Designing a minibinder against MraZ

The target is MraZ, a transcriptional regulator from Planctomycetota, and the sequence used here may be a single domain of it. Its binding site combines a largely hydrophobic helical surface, rich in leucine, valine and tryptophan, with a strand carrying charged side chains.

Target sequence: MTDSFDLFLGEWPRTIDDRFRLSLPPEWVEPLAVDTANCTLAKERPGCLSLWNTKQWQGWLSNGVELLQSKIRSGRLDRRTESVQLVGRLLSTRHYTLPIAGRGRIAIPDAFREFLGVEPGGDVLIVGAAVCVEIWRPASWSQHIGDQMPGFRQLFDQLTE

The starting binder, a helical protein of 63 residues: GKEEVMKEILEMVIEDPDIDVSELKKIADENDVDPASVLEYATEDVGYYNIFVMFVLFKLVLD

All structures and binding changes described here are computed by a model that judges predicted interfaces; none is measured. Each trial mutates the reference, meaning the best design so far, and is compared with it.

1. Problem: A36, in binder helix 3, only grazes target L86. What does A36->L do? Solution: The modelled interface improves, and the mutant becomes the reference. L36 lies against target E82, S83 and L86, so the longer side chain probably covers surface that alanine cannot reach.

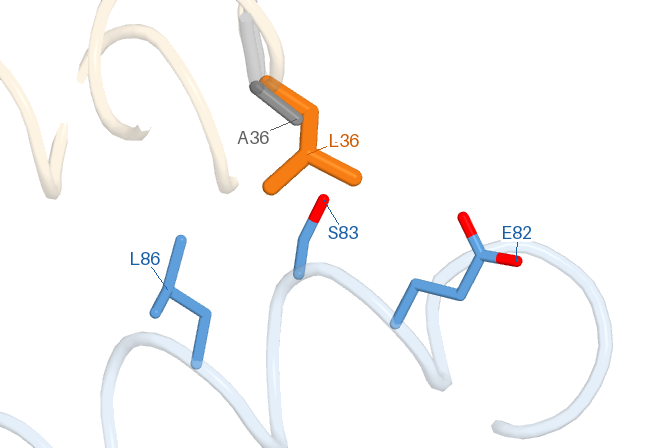
A36->L beside target E82, S83 and L86, with the old side chain gray, the new one orange and target residues blue. Here and below, any dashes link polar atoms that lie close in one sampled model; the description keeps to bonds found in a majority of the models.

2. Problem: F55, in binder helix 4, rests against target N63 and G64. How does F55->D fare? Solution: It scores above the reference and is carried forward. D55 hydrogen-bonds to target W60, which loses contact with binder F52 but gains binder F58 and I51, including a backbone hydrogen bond with the latter. A small hydrogen-bond acceptor may suit the tryptophan's ring NH better than a bulky phenyl group does.

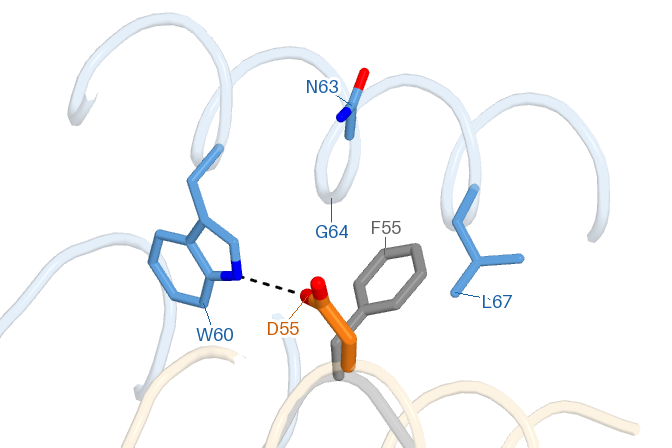
F55->D with target W60, N63, G64 and L67.

3. Problem: In the binder loop before helix 4, G47 skims target E44, R45, P46 and F115, while N50 hydrogen-bonds to target E44. What follows from G47->E together with N50->G? Solution: The pair is predicted to be very harmful and is dropped. E47 meets target P46, but G50 loses the hydrogen bond. That loss or an altered loop shape could be responsible, and the two mutations cannot be separated here.

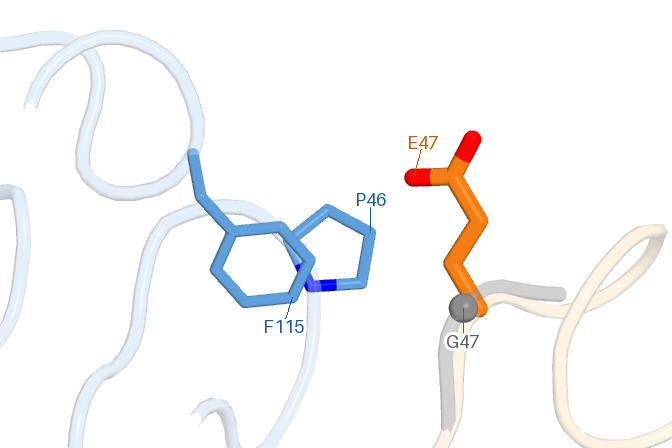
G47->E with target P46 and F115.

4. Problem: Binder loop residue N50 has its hydrogen bond to target E44. What if N50->Y is made alone? Solution: The modelled interface deteriorates sharply, so N50 stays. Y50 merely brushes E44, which suggests that the large ring cannot place its hydroxyl where the compact amide makes its bond.

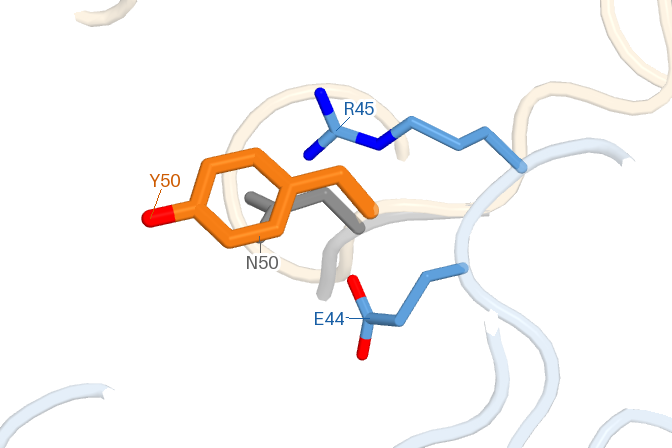
N50->Y near target E44 and R45.

5. Problem: L39, in binder helix 3, contacts target L86 and L90. How does the switch to its isomer, L39->I, compare? Solution: It scores far below the reference and is discarded. I39 keeps L86 but loses L90. Isoleucine branches closer to the backbone, and that shape probably fails to span both target leucines.

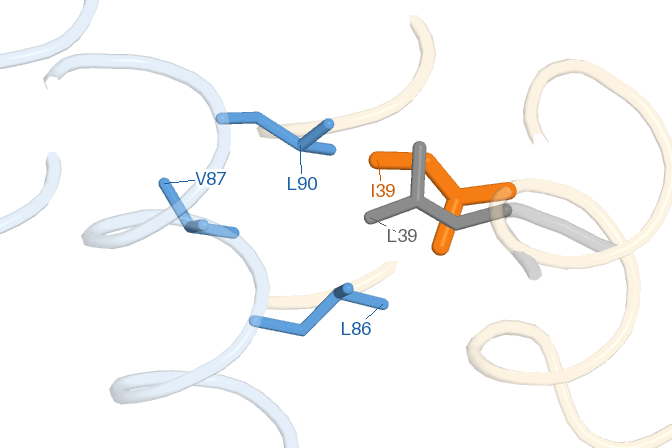
L39->I with target L86, V87 and L90.

6. Problem: In binder helix 4, F52 touches target W52 and V131, and L62 nestles among target L67, L68, S83, V84 and V87. What comes of F52->Y with L62->R? Solution: The combination is predicted to be strongly deleterious and is rejected. The model cannot place this binder reliably, so there are no new contacts to interpret. A charged arginine among hydrophobic residues is a plausible cause, but the tyrosine may also contribute.

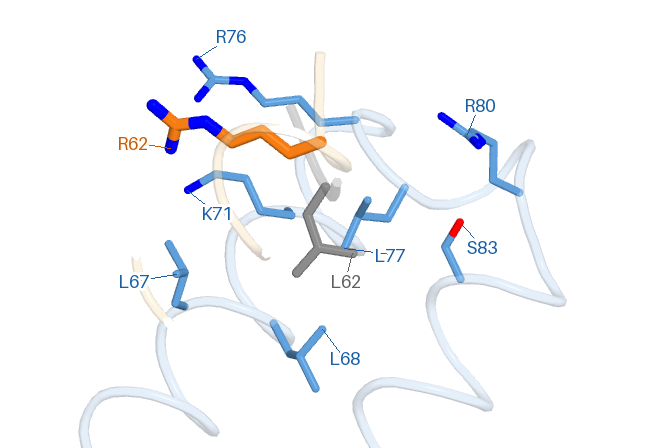
L62->R with target residues including L67, L68, K71 and R80.

7. Problem: Binder G47 lies in the loop, in faint contact with target E44, R45, P46 and F115. What is the effect of G47->D alone? Solution: The design falls far below the reference, and glycine remains. D47 presses against target P46 and F115, while binder Y49 loses target L90 and binder L62 loses target S83 and V84. As may also be true of glutamate in trial 3, an acid here could sit poorly beside nonpolar groups or distort the loop.

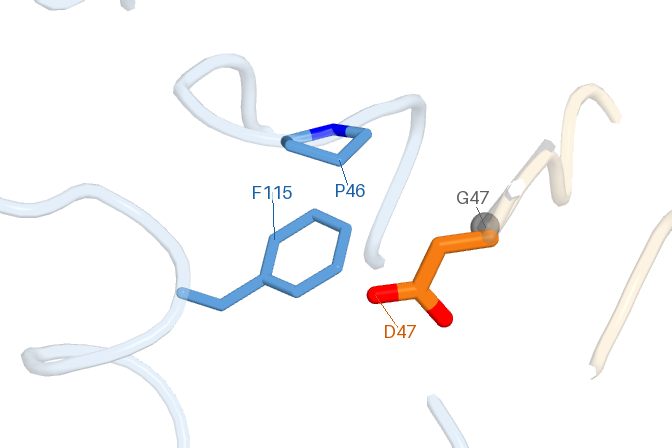
G47->D beside target P46 and F115.

8. Problem: The ring of binder F52, in helix 4, leans on target W52 and V131. What does F52->M change? Solution: The mutation is predicted to be neutral, and the reference keeps F52. M52 contacts target W60 instead, while binder I51 loses its hydrogen bond to W60. A flexible hydrophobic side chain apparently finds a comparable arrangement, and that bond seems dispensable.

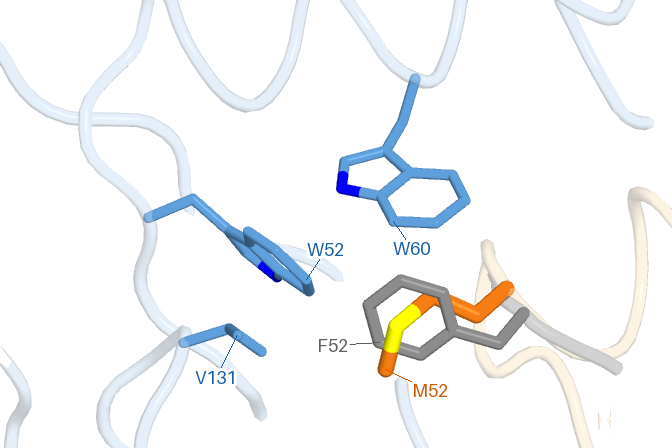
F52->M with target W52, W60 and V131.

9. Problem: Binder L62, at the end of helix 4, sits among target L67, L68, S83, V84 and V87. How does L62->M perform? Solution: The modelled interface deteriorates, so leucine is retained. M62 keeps those neighbours and adds target K71, with a backbone hydrogen bond, so the contacts do not explain the result. Methionine's greater flexibility may carry a cost here.

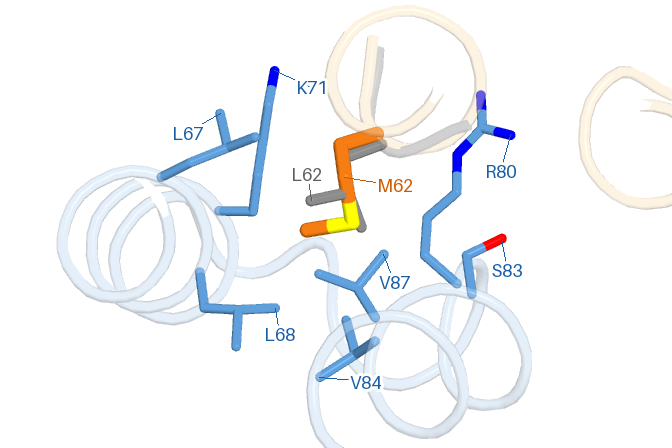
L62->M among target residues including L67, L68, K71, V84 and V87.

10. Problem: Binder L39, in helix 3, contacts target L86 and L90. Binder loop residue Y49 touches target K43, L90, R94 and F115, and shares a backbone-to-backbone hydrogen bond with target E44. What happens with L39->A and Y49->W together? Solution: They are predicted to be very harmful, and neither is kept. W49 preserves the tyrosine's contacts, whereas A39 loses L90 and hardly reaches L86. The echo of trial 5 points to position 39, although the tryptophan is not tested alone.

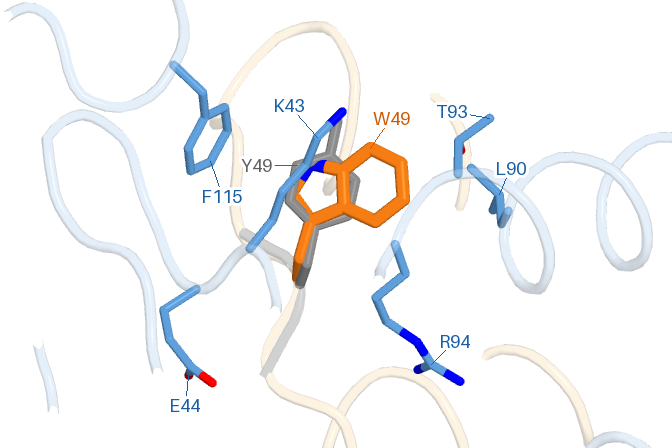
Y49->W with target K43, E44, L90, T93, R94 and F115.

11. Problem: E40, in binder helix 3, makes only glancing contact with target L86. Where does E40->L rank? Solution: It scores below the reference and is set aside. L40 now rests on L86, and binder I51 loses its hydrogen bond to target W60. Since that loss is tolerated in trial 8, the contacts offer no clear explanation.

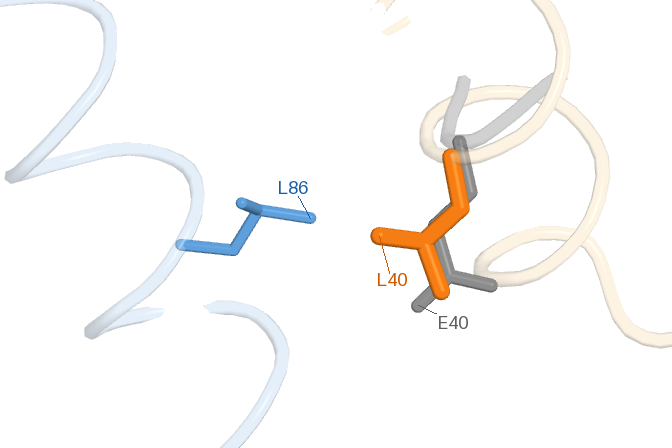
E40->L beside target L86.

12. Problem: Binder Y49 reaches from the loop to target K43, L90, R94 and F115, with its backbone bonded to target E44. What does removing its hydroxyl by Y49->F do? Solution: The change is predicted to be harmless but brings no clear gain, so Y49 stays. F49 keeps the backbone bond, L90 and R94, and trades K43 and F115 for target W57 and W60. The ring and backbone seem to matter more than the hydroxyl.

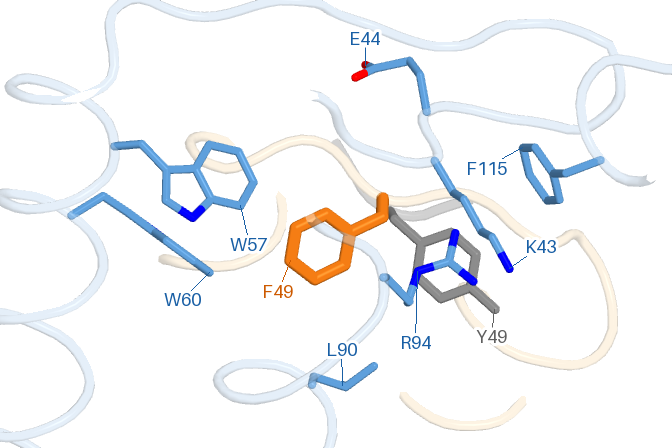
Y49->F with target K43, E44, W57, W60, L90, R94 and F115.

13. Problem: M6, in binder helix 1, has no lasting contact with the target, while V61, in helix 4, touches target S83. What results from M6->I with V61->A? Solution: The pair is predicted to be beneficial, and both mutations enter the reference. A61 makes a backbone hydrogen bond to S83, and I6 still lacks a stable target partner. The smaller alanine may let the backbone approach, or isoleucine may affect the binder's own fold; this trial cannot tell which.

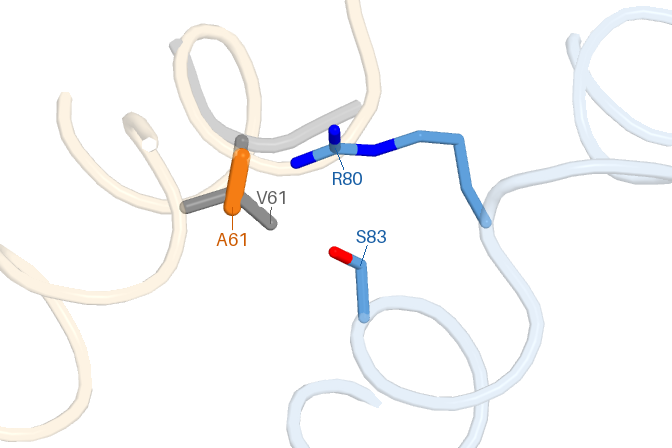
V61->A near target R80 and S83.

14. Problem: Binder A61, in helix 4, now has that backbone hydrogen bond to target S83. What does A61->V do with I6 left in place? Solution: It scores about level with the reference, which keeps A61. V61 again rests against S83 without the bond, and binder K59 loses target L67. This hints that M6->I contributes to the preceding gain, in a way the contacts do not reveal.

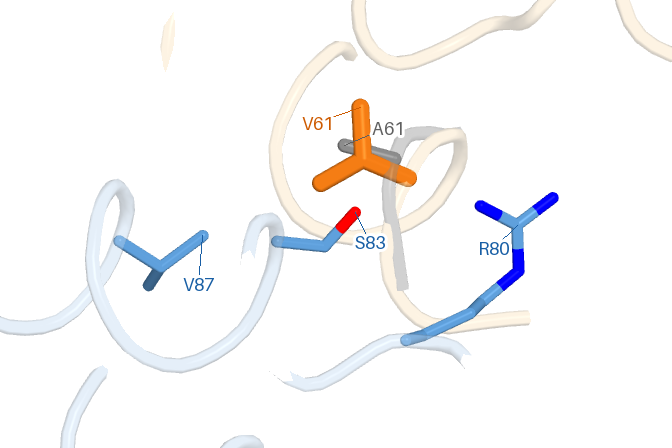
A61->V with target R80, S83 and V87.

15. Problem: N50, in the binder loop, hydrogen-bonds to target E44. How does the similarly sized N50->D fare? Solution: The modelled interface deteriorates greatly, and the mutation is rejected. D50 forms a salt bridge with target R45 but puts its negative charge close to E44. Aspartate lacks the amide's hydrogen-bond donor, and the lost bond plus repulsion probably outweigh the salt bridge.

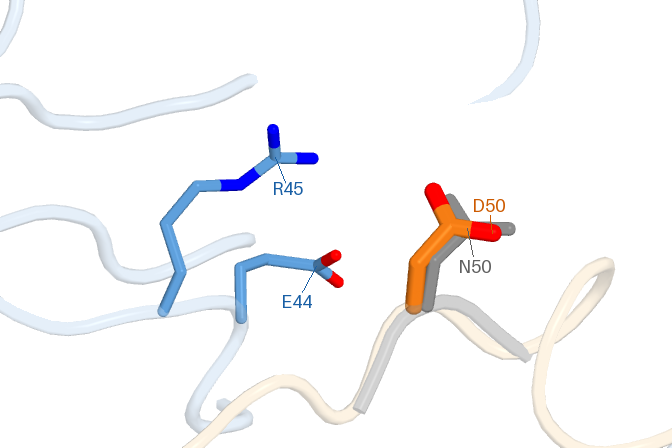
N50->D beside target E44 and R45.

16. Problem: Binder loop residue Y48 lies against target R45. What follows from Y48->F? Solution: It is predicted to be neutral, leaving the reference unchanged. F48 makes the same contact, so the ring appears sufficient without its hydroxyl.

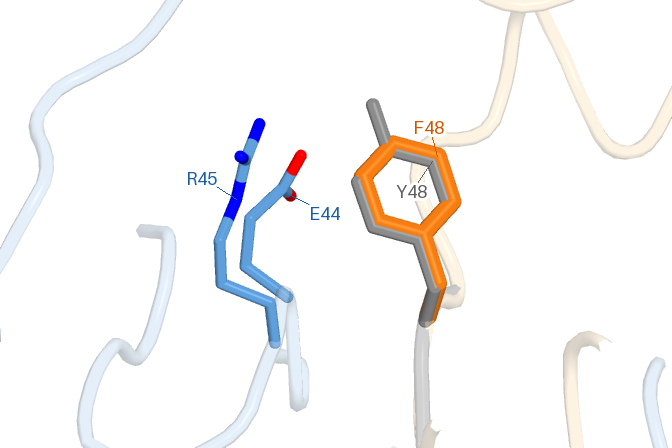
Y48->F near target E44 and R45.

The best design overall comes from trial 13. It carries M6->I, A36->L, F55->D and V61->A, and its confidently predicted interface scores far above that of the starting binder.

Final sequence: GKEEVIKEILEMVIEDPDIDVSELKKIADENDVDPLSVLEYATEDVGYYNIFVMDVLFKLALD

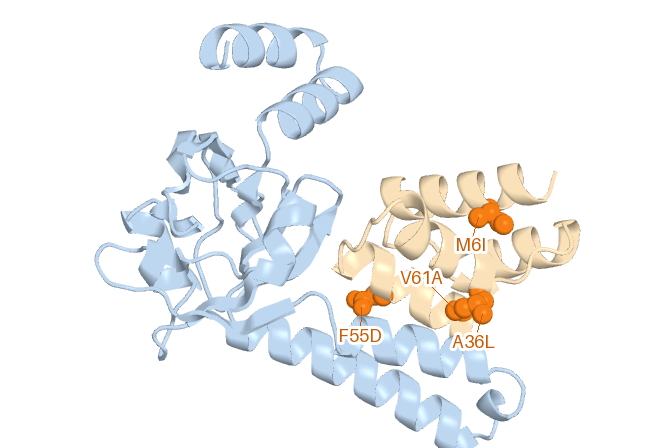
The final complex, with the target pale blue, the binder pale orange and side chains that differ from the start as orange spheres.

What does this target want from a binder? Along binder helix 3, the predictions favor leucine at 36, against target E82, S83 and L86, and leucine at 39, spanning target L86 and L90. In the binder loop they favor glycine at 47, aromatic rings at 48 and 49 with or without a hydroxyl, and asparagine at 50 to hydrogen-bond with target E44.

In binder helix 4, they favor aspartate at 55 facing target W60, phenylalanine or methionine at 52, alanine or valine at 61, and leucine at 62 among the target's leucines and valines. Binder I51 and F58 also supply hydrophobic contacts, although neither is varied.

The predictions argue against an acid at binder position 47, any of the tested replacements for N50, isoleucine at 39, leucine at 40 and methionine at 62. Alanine at 39 and arginine at 62 are also suspect, though each is seen only alongside another mutation.